User: The target is ribosomal protein eL31 from Aeropyrum pernix: MPSEGTWVYVVNLRRVYWGRRTRRAIRAVRMVREFVRRHTKADEVVIDNELNNYIWSRSREKPPARVKIIVSIREEEPEEGGERIRKAVVRLAGRKLRPGRYKG
The starting binder is this antibody Fv: VH: QVQLQQSGPRLVRPSQTLSLTCAISGDSVSSDSAAWSWIRQSPSRGLEWLGRTYYRSDWYNDYAVSVKSRITVNPDTSRNQFTLQLNSVTPEDTALYYCARHDYDSYGYYFDYWGQGTLVTVSS VL: QSALTQPASVSGSPGQSITISCTGTSSDVGGWDYVSWYQQHPDKAPKVLLYDVSNRPSGVSSRFSGSKSGNTASLTISGLQAEDQADYHCSSYTSDSTYVFGGGTKLTVL

Modelled complex:
Amino acid sequence: MPSEGTWVYVVNLRRVYWGRRTRRAIRAVRMVREFVRRHTKADEVVIDNELNNYIWSRSREKPPARVKIIVSIREEEPEEGGERIRKAVVRLAGRKLRPGRYKG
Amino acid sequence: QVQLQQSGPRLVRPSQTLSLTCAISGDSVSSDSAAWSWIRQSPSRGLEWLGRTYYRSDWYNDYAVSVKSRITVNPDTSRNQFTLQLNSVTPEDTALYYCARHDYDSYGYYFDYWGQGTLVTVSS
Amino acid sequence: QSALTQPASVSGSPGQSITISCTGTSSDVGGWDYVSWYQQHPDKAPKVLLYDVSNRPSGVSSRFSGSKSGNTASLTISGLQAEDQADYHCSSYTSDSTYVFGGGTKLTVL
Repeated sequence: MPSEGTWVYVVNLRRVYWGRRTRRAIRAVRMVREFVRRHTKADEVVIDNELNNYIWSRSREKPPARVKIIVSIREEEPEEGGERIRKAVVRLAGRKLRPGRYKG
Repeated sequence: QVQLQQSGPRLVRPSQTLSLTCAISGDSVSSDSAAWSWIRQSPSRGLEWLGRTYYRSDWYNDYAVSVKSRITVNPDTSRNQFTLQLNSVTPEDTALYYCARHDYDSYGYYFDYWGQGTLVTVSS
Repeated sequence: QSALTQPASVSGSPGQSITISCTGTSSDVGGWDYVSWYQQHPDKAPKVLLYDVSNRPSGVSSRFSGSKSGNTASLTISGLQAEDQADYHCSSYTSDSTYVFGGGTKLTVL
């Protein structure tokens, strides 16, 4: 389990189409966040605006079936002296960027 | 070999619209691997990111809060270029304007190619 | 006013190392790994030196290095050379999904 680094993943979002149409894009964003938490053990996940726009690209009812993402993981020490947290920042990846580890 | 070539007027009167063009060679403005930004530079504010346009199944824009009410960035696929329009300009909009590219096929976030810069003066 | 604080100027002699600071907040430099540094010579567009705090693009000398601690990022130039005389700008992604720059630092090589 790496502590810090940069990874590229492809996230399958097809299951959002099994629920209510009006909530599909909201659920798609949630699926991305949960995917990142599971694969990286991040405590906090921040979704970049460009990725959010892509997921909402046609309407709240028609998110993409798959999305390629870049995940950057960093450990932070909170100012109050608590436990270190793992923070993930998630951006939209270009179509040609291959999945895998890129830094760390 | 991406090159960004800027054009547009260098003098604009207050309250008018500033319009600049950035022509692209070596890449496509409609590439789903890139975003196209405008950034300006002044002695008082330094570098300031203004906004971008990009294509992901449809066209999108993101704009800096400071200019969001006045700015439009539009692609022109037929000429392979993108434009900046900034409405209702004041002398505080006097700056050196750059266009720049961000490559989504890179895992980092930075502007890898920049235009040559256009100094725009807003004055009576 | 720039969103990120840099010293207005720094100086060094050839062969020395210098460090330029870039201070922001927990909403930008402290909260993100998307800090970049740009070098700008007079009458030229900025050119990226470092991205994501410490990564060098192809073609950038290993004399340029970067780090971050808390809300402050640092650019270190080792083996200072005359051609390093330029303006240096830091930048960061923000929690508002925008992008901000520092005010710039003029480096003078004595």
Where does it sit?

Expert: All structures and binding outcomes here are computed from models, not measured. Numbering runs sequentially along each chain, and binder residues are marked heavy or light. CDR-H2 lies against the target helix carrying E50 and N53, while CDR-H3 follows the target loop from G94 to K96. The light chain covers target D48 and strands bearing R74, V89 and R91. Each design is compared with the best so far, the reference.

User: Does light D52->Y enhance affinity over the start?

Expert: No, predicted affinity is comparable, so the reference stays. In CDR-L2, aspartate makes a backbone hydrogen bond to target K103. Tyrosine rests against K103 and hydrogen-bonds to target T6 and S72, but its longer reach brings no clear benefit.

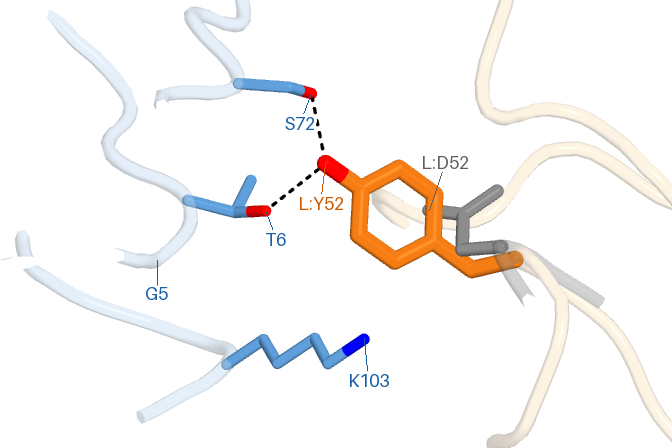
Light D52->Y near target T6, S72 and K103, with the old side chain gray, the new one orange and target residues blue. Dashes in these pictures mark polar contacts in a single prediction; a bond that most other predictions lack is treated as absent in the text.

User: Rate heavy D58->K and Y109->W with light D52->Y: helps, hurts or neutral?

Expert: Neutral in the prediction, and none is kept. Heavy K58 in CDR-H2 hydrogen-bonds to the backbone of target S57, which aspartate only grazes. Heavy W109 in CDR-H3 turns a marginal contact with target R91 into packing, and light Y52 again reaches target T6. Losses elsewhere, including the bond from light Y34 to target S72, may offset these gains.

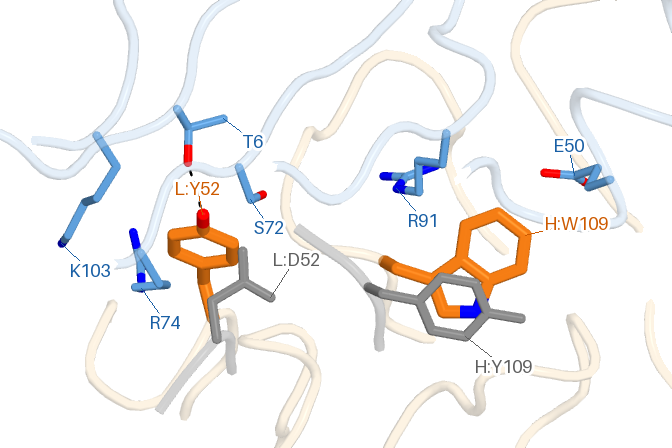
Light D52->Y and heavy Y109->W with target T6, E50, R91 and K103.

User: Does heavy D32->N with light D33->N and D52->E weaken binding?

Expert: No, modelled binding looks unaffected, and the reference stands. The neutral amides give up salt bridges from heavy D32 to target R95 and light D33 to target R74, while light E52 loses the bond to target K103. Those exposed charge pairs appear dispensable.

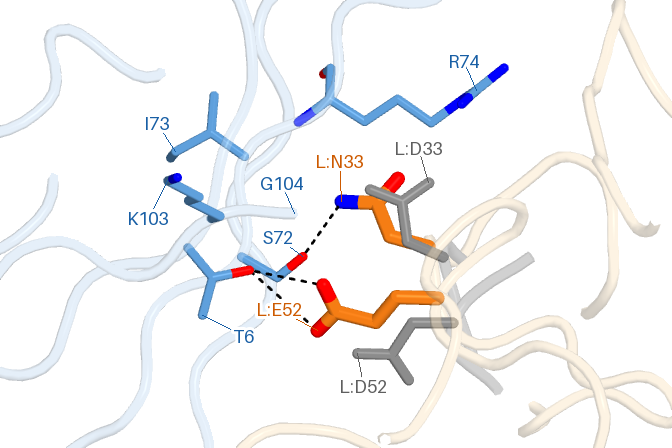
Light D33->N and D52->E with target T6, S72, R74 and K103.

User: Can heavy R101->K, Y107->F and Y109->W be regarded as beneficial?

Expert: No, they are predicted to be very detrimental and are dropped. In the reference CDR-H3, heavy Y107 leans on target Y102, heavy Y109 skims the surface, and heavy R101 has no stable target contact. The variant cannot be placed reliably, so contacts cannot identify the cause.

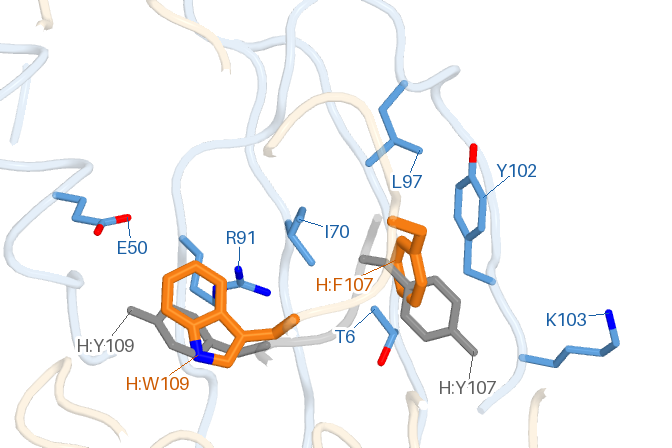
Heavy Y107->F and Y109->W with target E50, I70, R91 and Y102.

User: After heavy R56->A and D105->Y, how well does it bind?

Expert: Far less well, by prediction, so neither is kept. Heavy R56 lies against target Y54 and L92, and heavy D105 hydrogen-bonds to the backbone of target R95 and K96. No dependable pose emerges afterward. Alanine may remove useful packing, or tyrosine may crowd the loop.

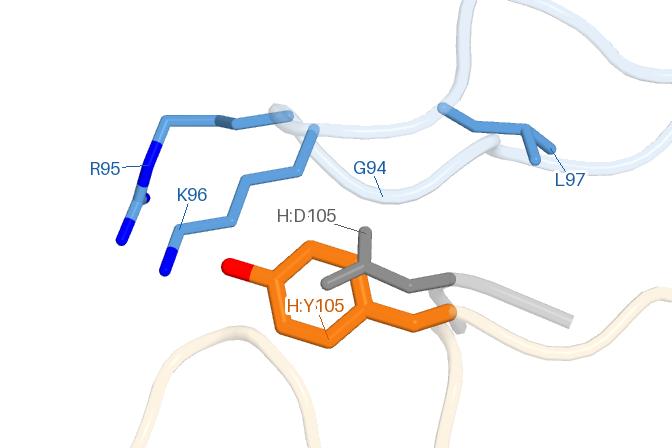
Heavy D105->Y beside target G94, R95, K96 and L97.

User: Does heavy Y109->W with light D52->Y and S95->Y enhance affinity?

Expert: Yes, predicted affinity is slightly enhanced, and this becomes the reference. In CDR-L3, light S95 has no lasting contact, whereas tyrosine reaches target V89 with its ring and K87 with a hydrogen bond. Heavy W109 meets target R91, and light Y52 bonds to target T6 and S72. Those two edits appeared in neutral designs, which points toward light Y95 without isolating it.

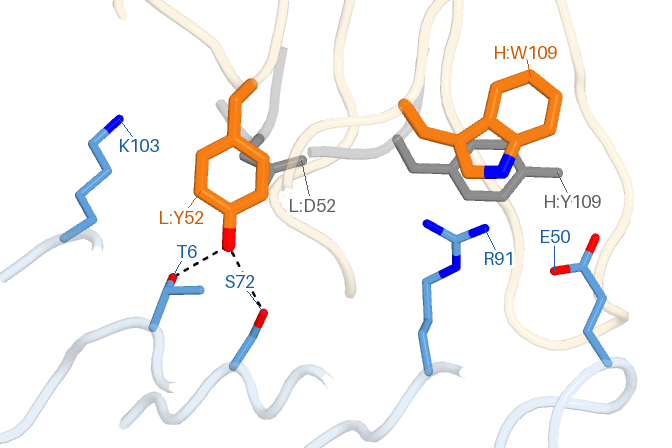
Light D52->Y and heavy Y109->W with target T6, S72, R91 and K103.

User: How do you rate heavy D105->S and Y107->W with light G30->D and S97->E?

Expert: They hurt predicted binding greatly and are discarded. In the reference, heavy D105 and Y107 contact target K96 and Y102, light G30 bonds through its backbone to target R74, and light S97 bonds to target D48 and N49. Glutamate beside target D48 could be repelled, but without a trustworthy pose that is conjecture.

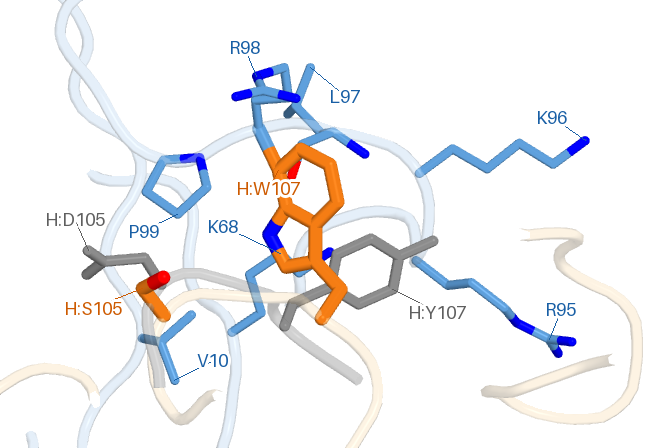
Heavy Y107->W and D105->S near target R95, K96 and L97, with the old binder laid onto the new pose.

User: Do heavy Y54->H and D105->S weaken binding?

Expert: No, computed binding is about the same, and the reference holds. Heavy H54 replaces packing against target E50 with a hydrogen bond. Heavy S105 loses the bond to the target K96 backbone and only brushes target L97. The aspartate therefore seems replaceable, at least in this pairing.

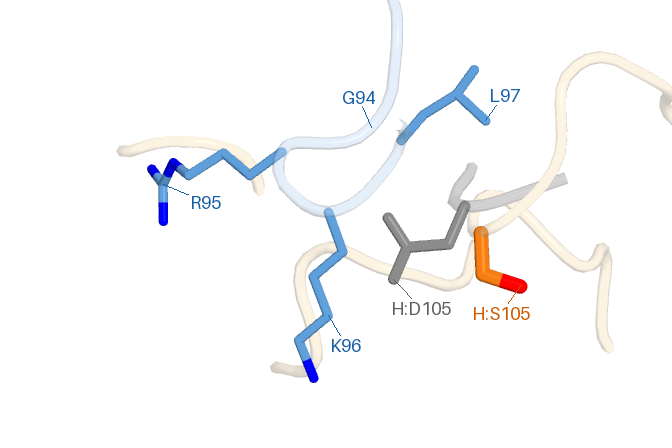
Heavy D105->S beside target G94, R95, K96 and L97.

User: Are heavy Y107->F and W109->Y with light S36->T and Y99->W beneficial?

Expert: Yes, they are predicted to be beneficial, and all enter the reference. Heavy F107 keeps the contact with target Y102 and adds target I70, a nonpolar neighbour that may suit a ring without a hydroxyl. It also makes a backbone bond to target R91. Heavy Y109 still covers R91 and adds a hydrogen bond to target E50. Neither light position contacts the target steadily, before or after, though they could contribute indirectly.

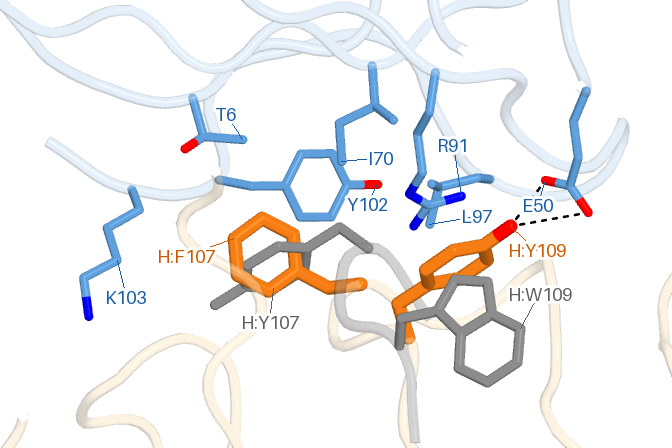
Heavy Y107->F and W109->Y with target E50, I70, R91 and Y102.

User: How well does it bind after heavy Y109->W with light W32->Y and D96->S?

Expert: It is expected to bind slightly less well, so the reference stays. Light W32 in CDR-L1 spans target D48, V89 and R91, while the smaller tyrosine covers only V89. Heavy W109 gives up the bond to target E50, and light S96 loses a faint contact with target N49. Reduced aromatic coverage is one plausible cause.

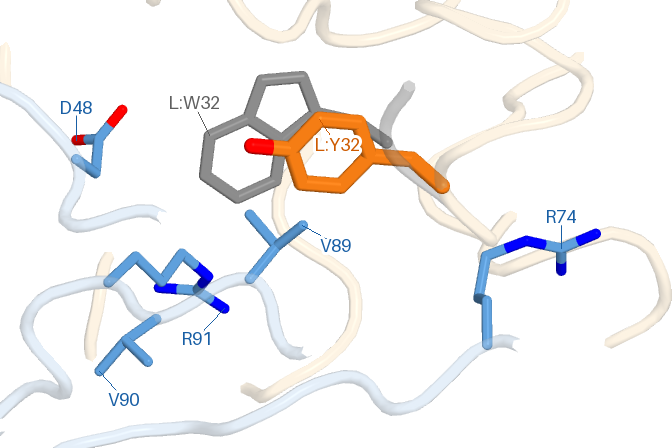
Light W32->Y with target D48, V89 and R91.

User: Do light W32->Y, Y34->W and D96->S enhance affinity?

Expert: No, predicted affinity is probably diminished, and they are not kept. Light Y32 again covers only target V89. Light W34 lies against target S72 and R91 but lacks tyrosine's hydrogen bond to R91. Light position 96 remains peripheral, so either aromatic swap seems a likelier cause.

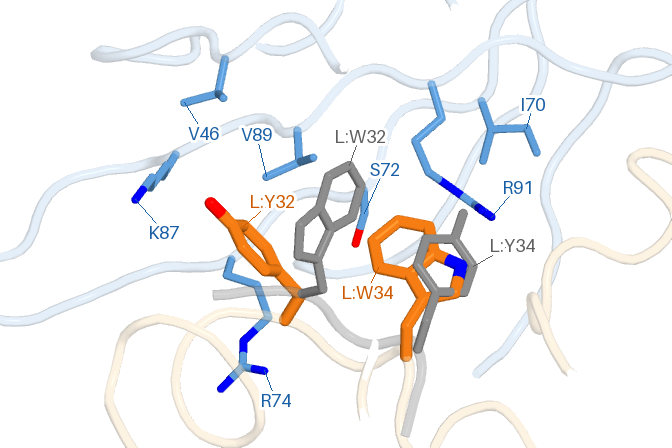
Light W32->Y and Y34->W with target S72, V89 and R91.

User: Do heavy D105->N and S106->P with light Y52->E help or hurt?

Expert: They hurt in the prediction, leaving the reference unchanged. Heavy N105 trades bonds to the target R95 and K96 backbone for a backbone bond to target R91. Heavy P106 settles against target I70, L97 and Y102, where serine made little contact. Light E52 gains a salt bridge to target K103 but loses the bonds to target T6 and S72. Heavy Y104 also loses its backbone pairing with target G94, suggesting that CDR-H3 shifts.

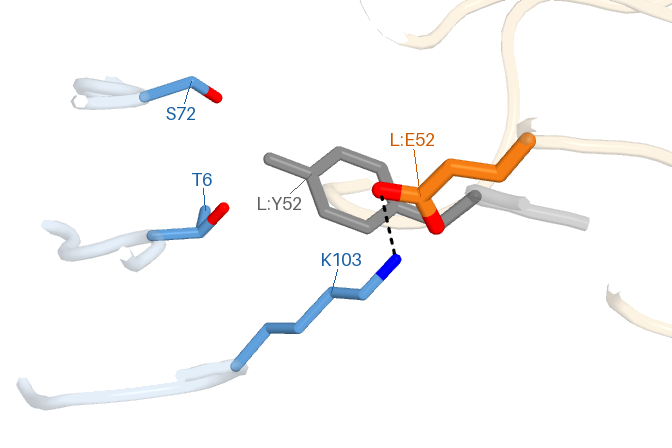
Light Y52->E with target T6, S72 and K103.

User: Do heavy H102->Q and Y109->W with light D96->S weaken binding?

Expert: No, they strengthen predicted binding and form the new reference. Heavy position 102 has no stable target contact either way, light S96 still just grazes target N49, and heavy W109 keeps target R91 while losing the bond to target E50. The salt bridge to E50 passes from heavy R52 to heavy R56. These contacts do not readily explain the gain.

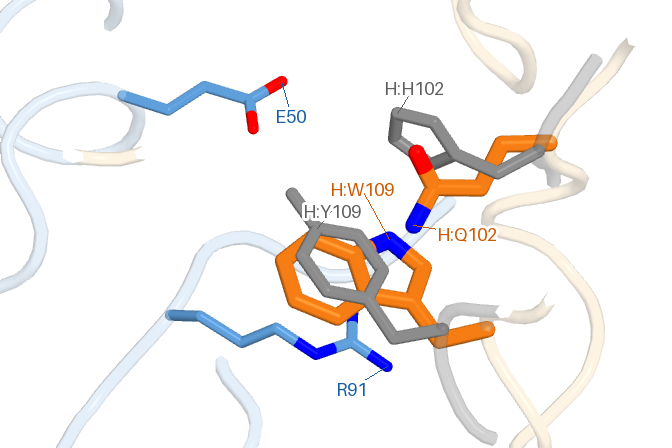
Heavy Y109->W and H102->Q with target E50 and R91.

User: Can heavy Q102->H and W109->Y with light T36->L be considered beneficial?

Expert: No, they are modelled as detrimental and are dropped. Heavy Y109 regains its bond to target E50, whose salt bridge returns to heavy R52. The other edited positions still lack steady target contact. This fits the previous result in reverse, although the bulkier light L36 could also matter.

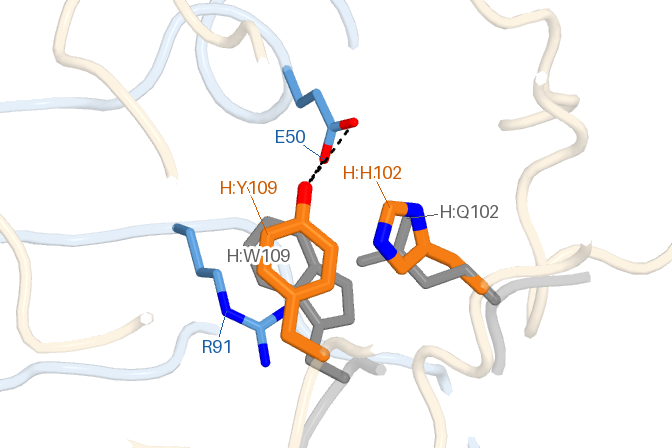
Heavy W109->Y and Q102->H with target E50 and R91.

User: Which design is best overall?

Expert: The one carrying heavy H102->Q, Y107->F and Y109->W with light S36->T, D52->Y, S95->Y, D96->S and Y99->W: VH: QVQLQQSGPRLVRPSQTLSLTCAISGDSVSSDSAAWSWIRQSPSRGLEWLGRTYYRSDWYNDYAVSVKSRITVNPDTSRNQFTLQLNSVTPEDTALYYCARQDYDSFGWYFDYWGQGTLVTVSS VL: QSALTQPASVSGSPGQSITISCTGTSSDVGGWDYVTWYQQHPDKAPKVLLYYVSNRPSGVSSRFSGSKSGNTASLTISGLQAEDQADYHCSSYTYSSTWVFGGGTKLTVL
It is predicted to bind far better than the start, with moderate confidence in the interface.

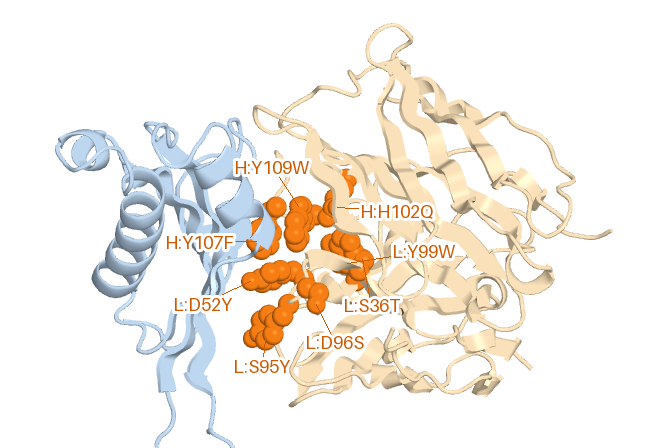
The whole final complex, with the target pale blue, the binder pale orange and side chains that differ from the start as orange spheres.

User: What does this target want from a binder?

Expert: The predictions favor aromatic coverage of its strands: light W32 across target V89 and R91, light Y34 and heavy W109 at target R91, and heavy F107 against target Y102. Tyrosines combine packing with hydrogen bonds, light Y95 at target V46 and K87, and light Y52, though neutral alone, at target T6 and S72. Heavy R56 and Y104 hold target E50, while a small polar residue at heavy 105 suits the target loop. Heavy Q102 and light T36 and W99 accompany gains without direct contact.

The predictions argue against shrinking light W32, pairing heavy A56 with a bulky heavy 105, or the combinations containing heavy K101, heavy P106 or light E97, though none of these edits is isolated. Salt bridges to the target's basic residues appear to matter less than close packing and a well-seated CDR-H3.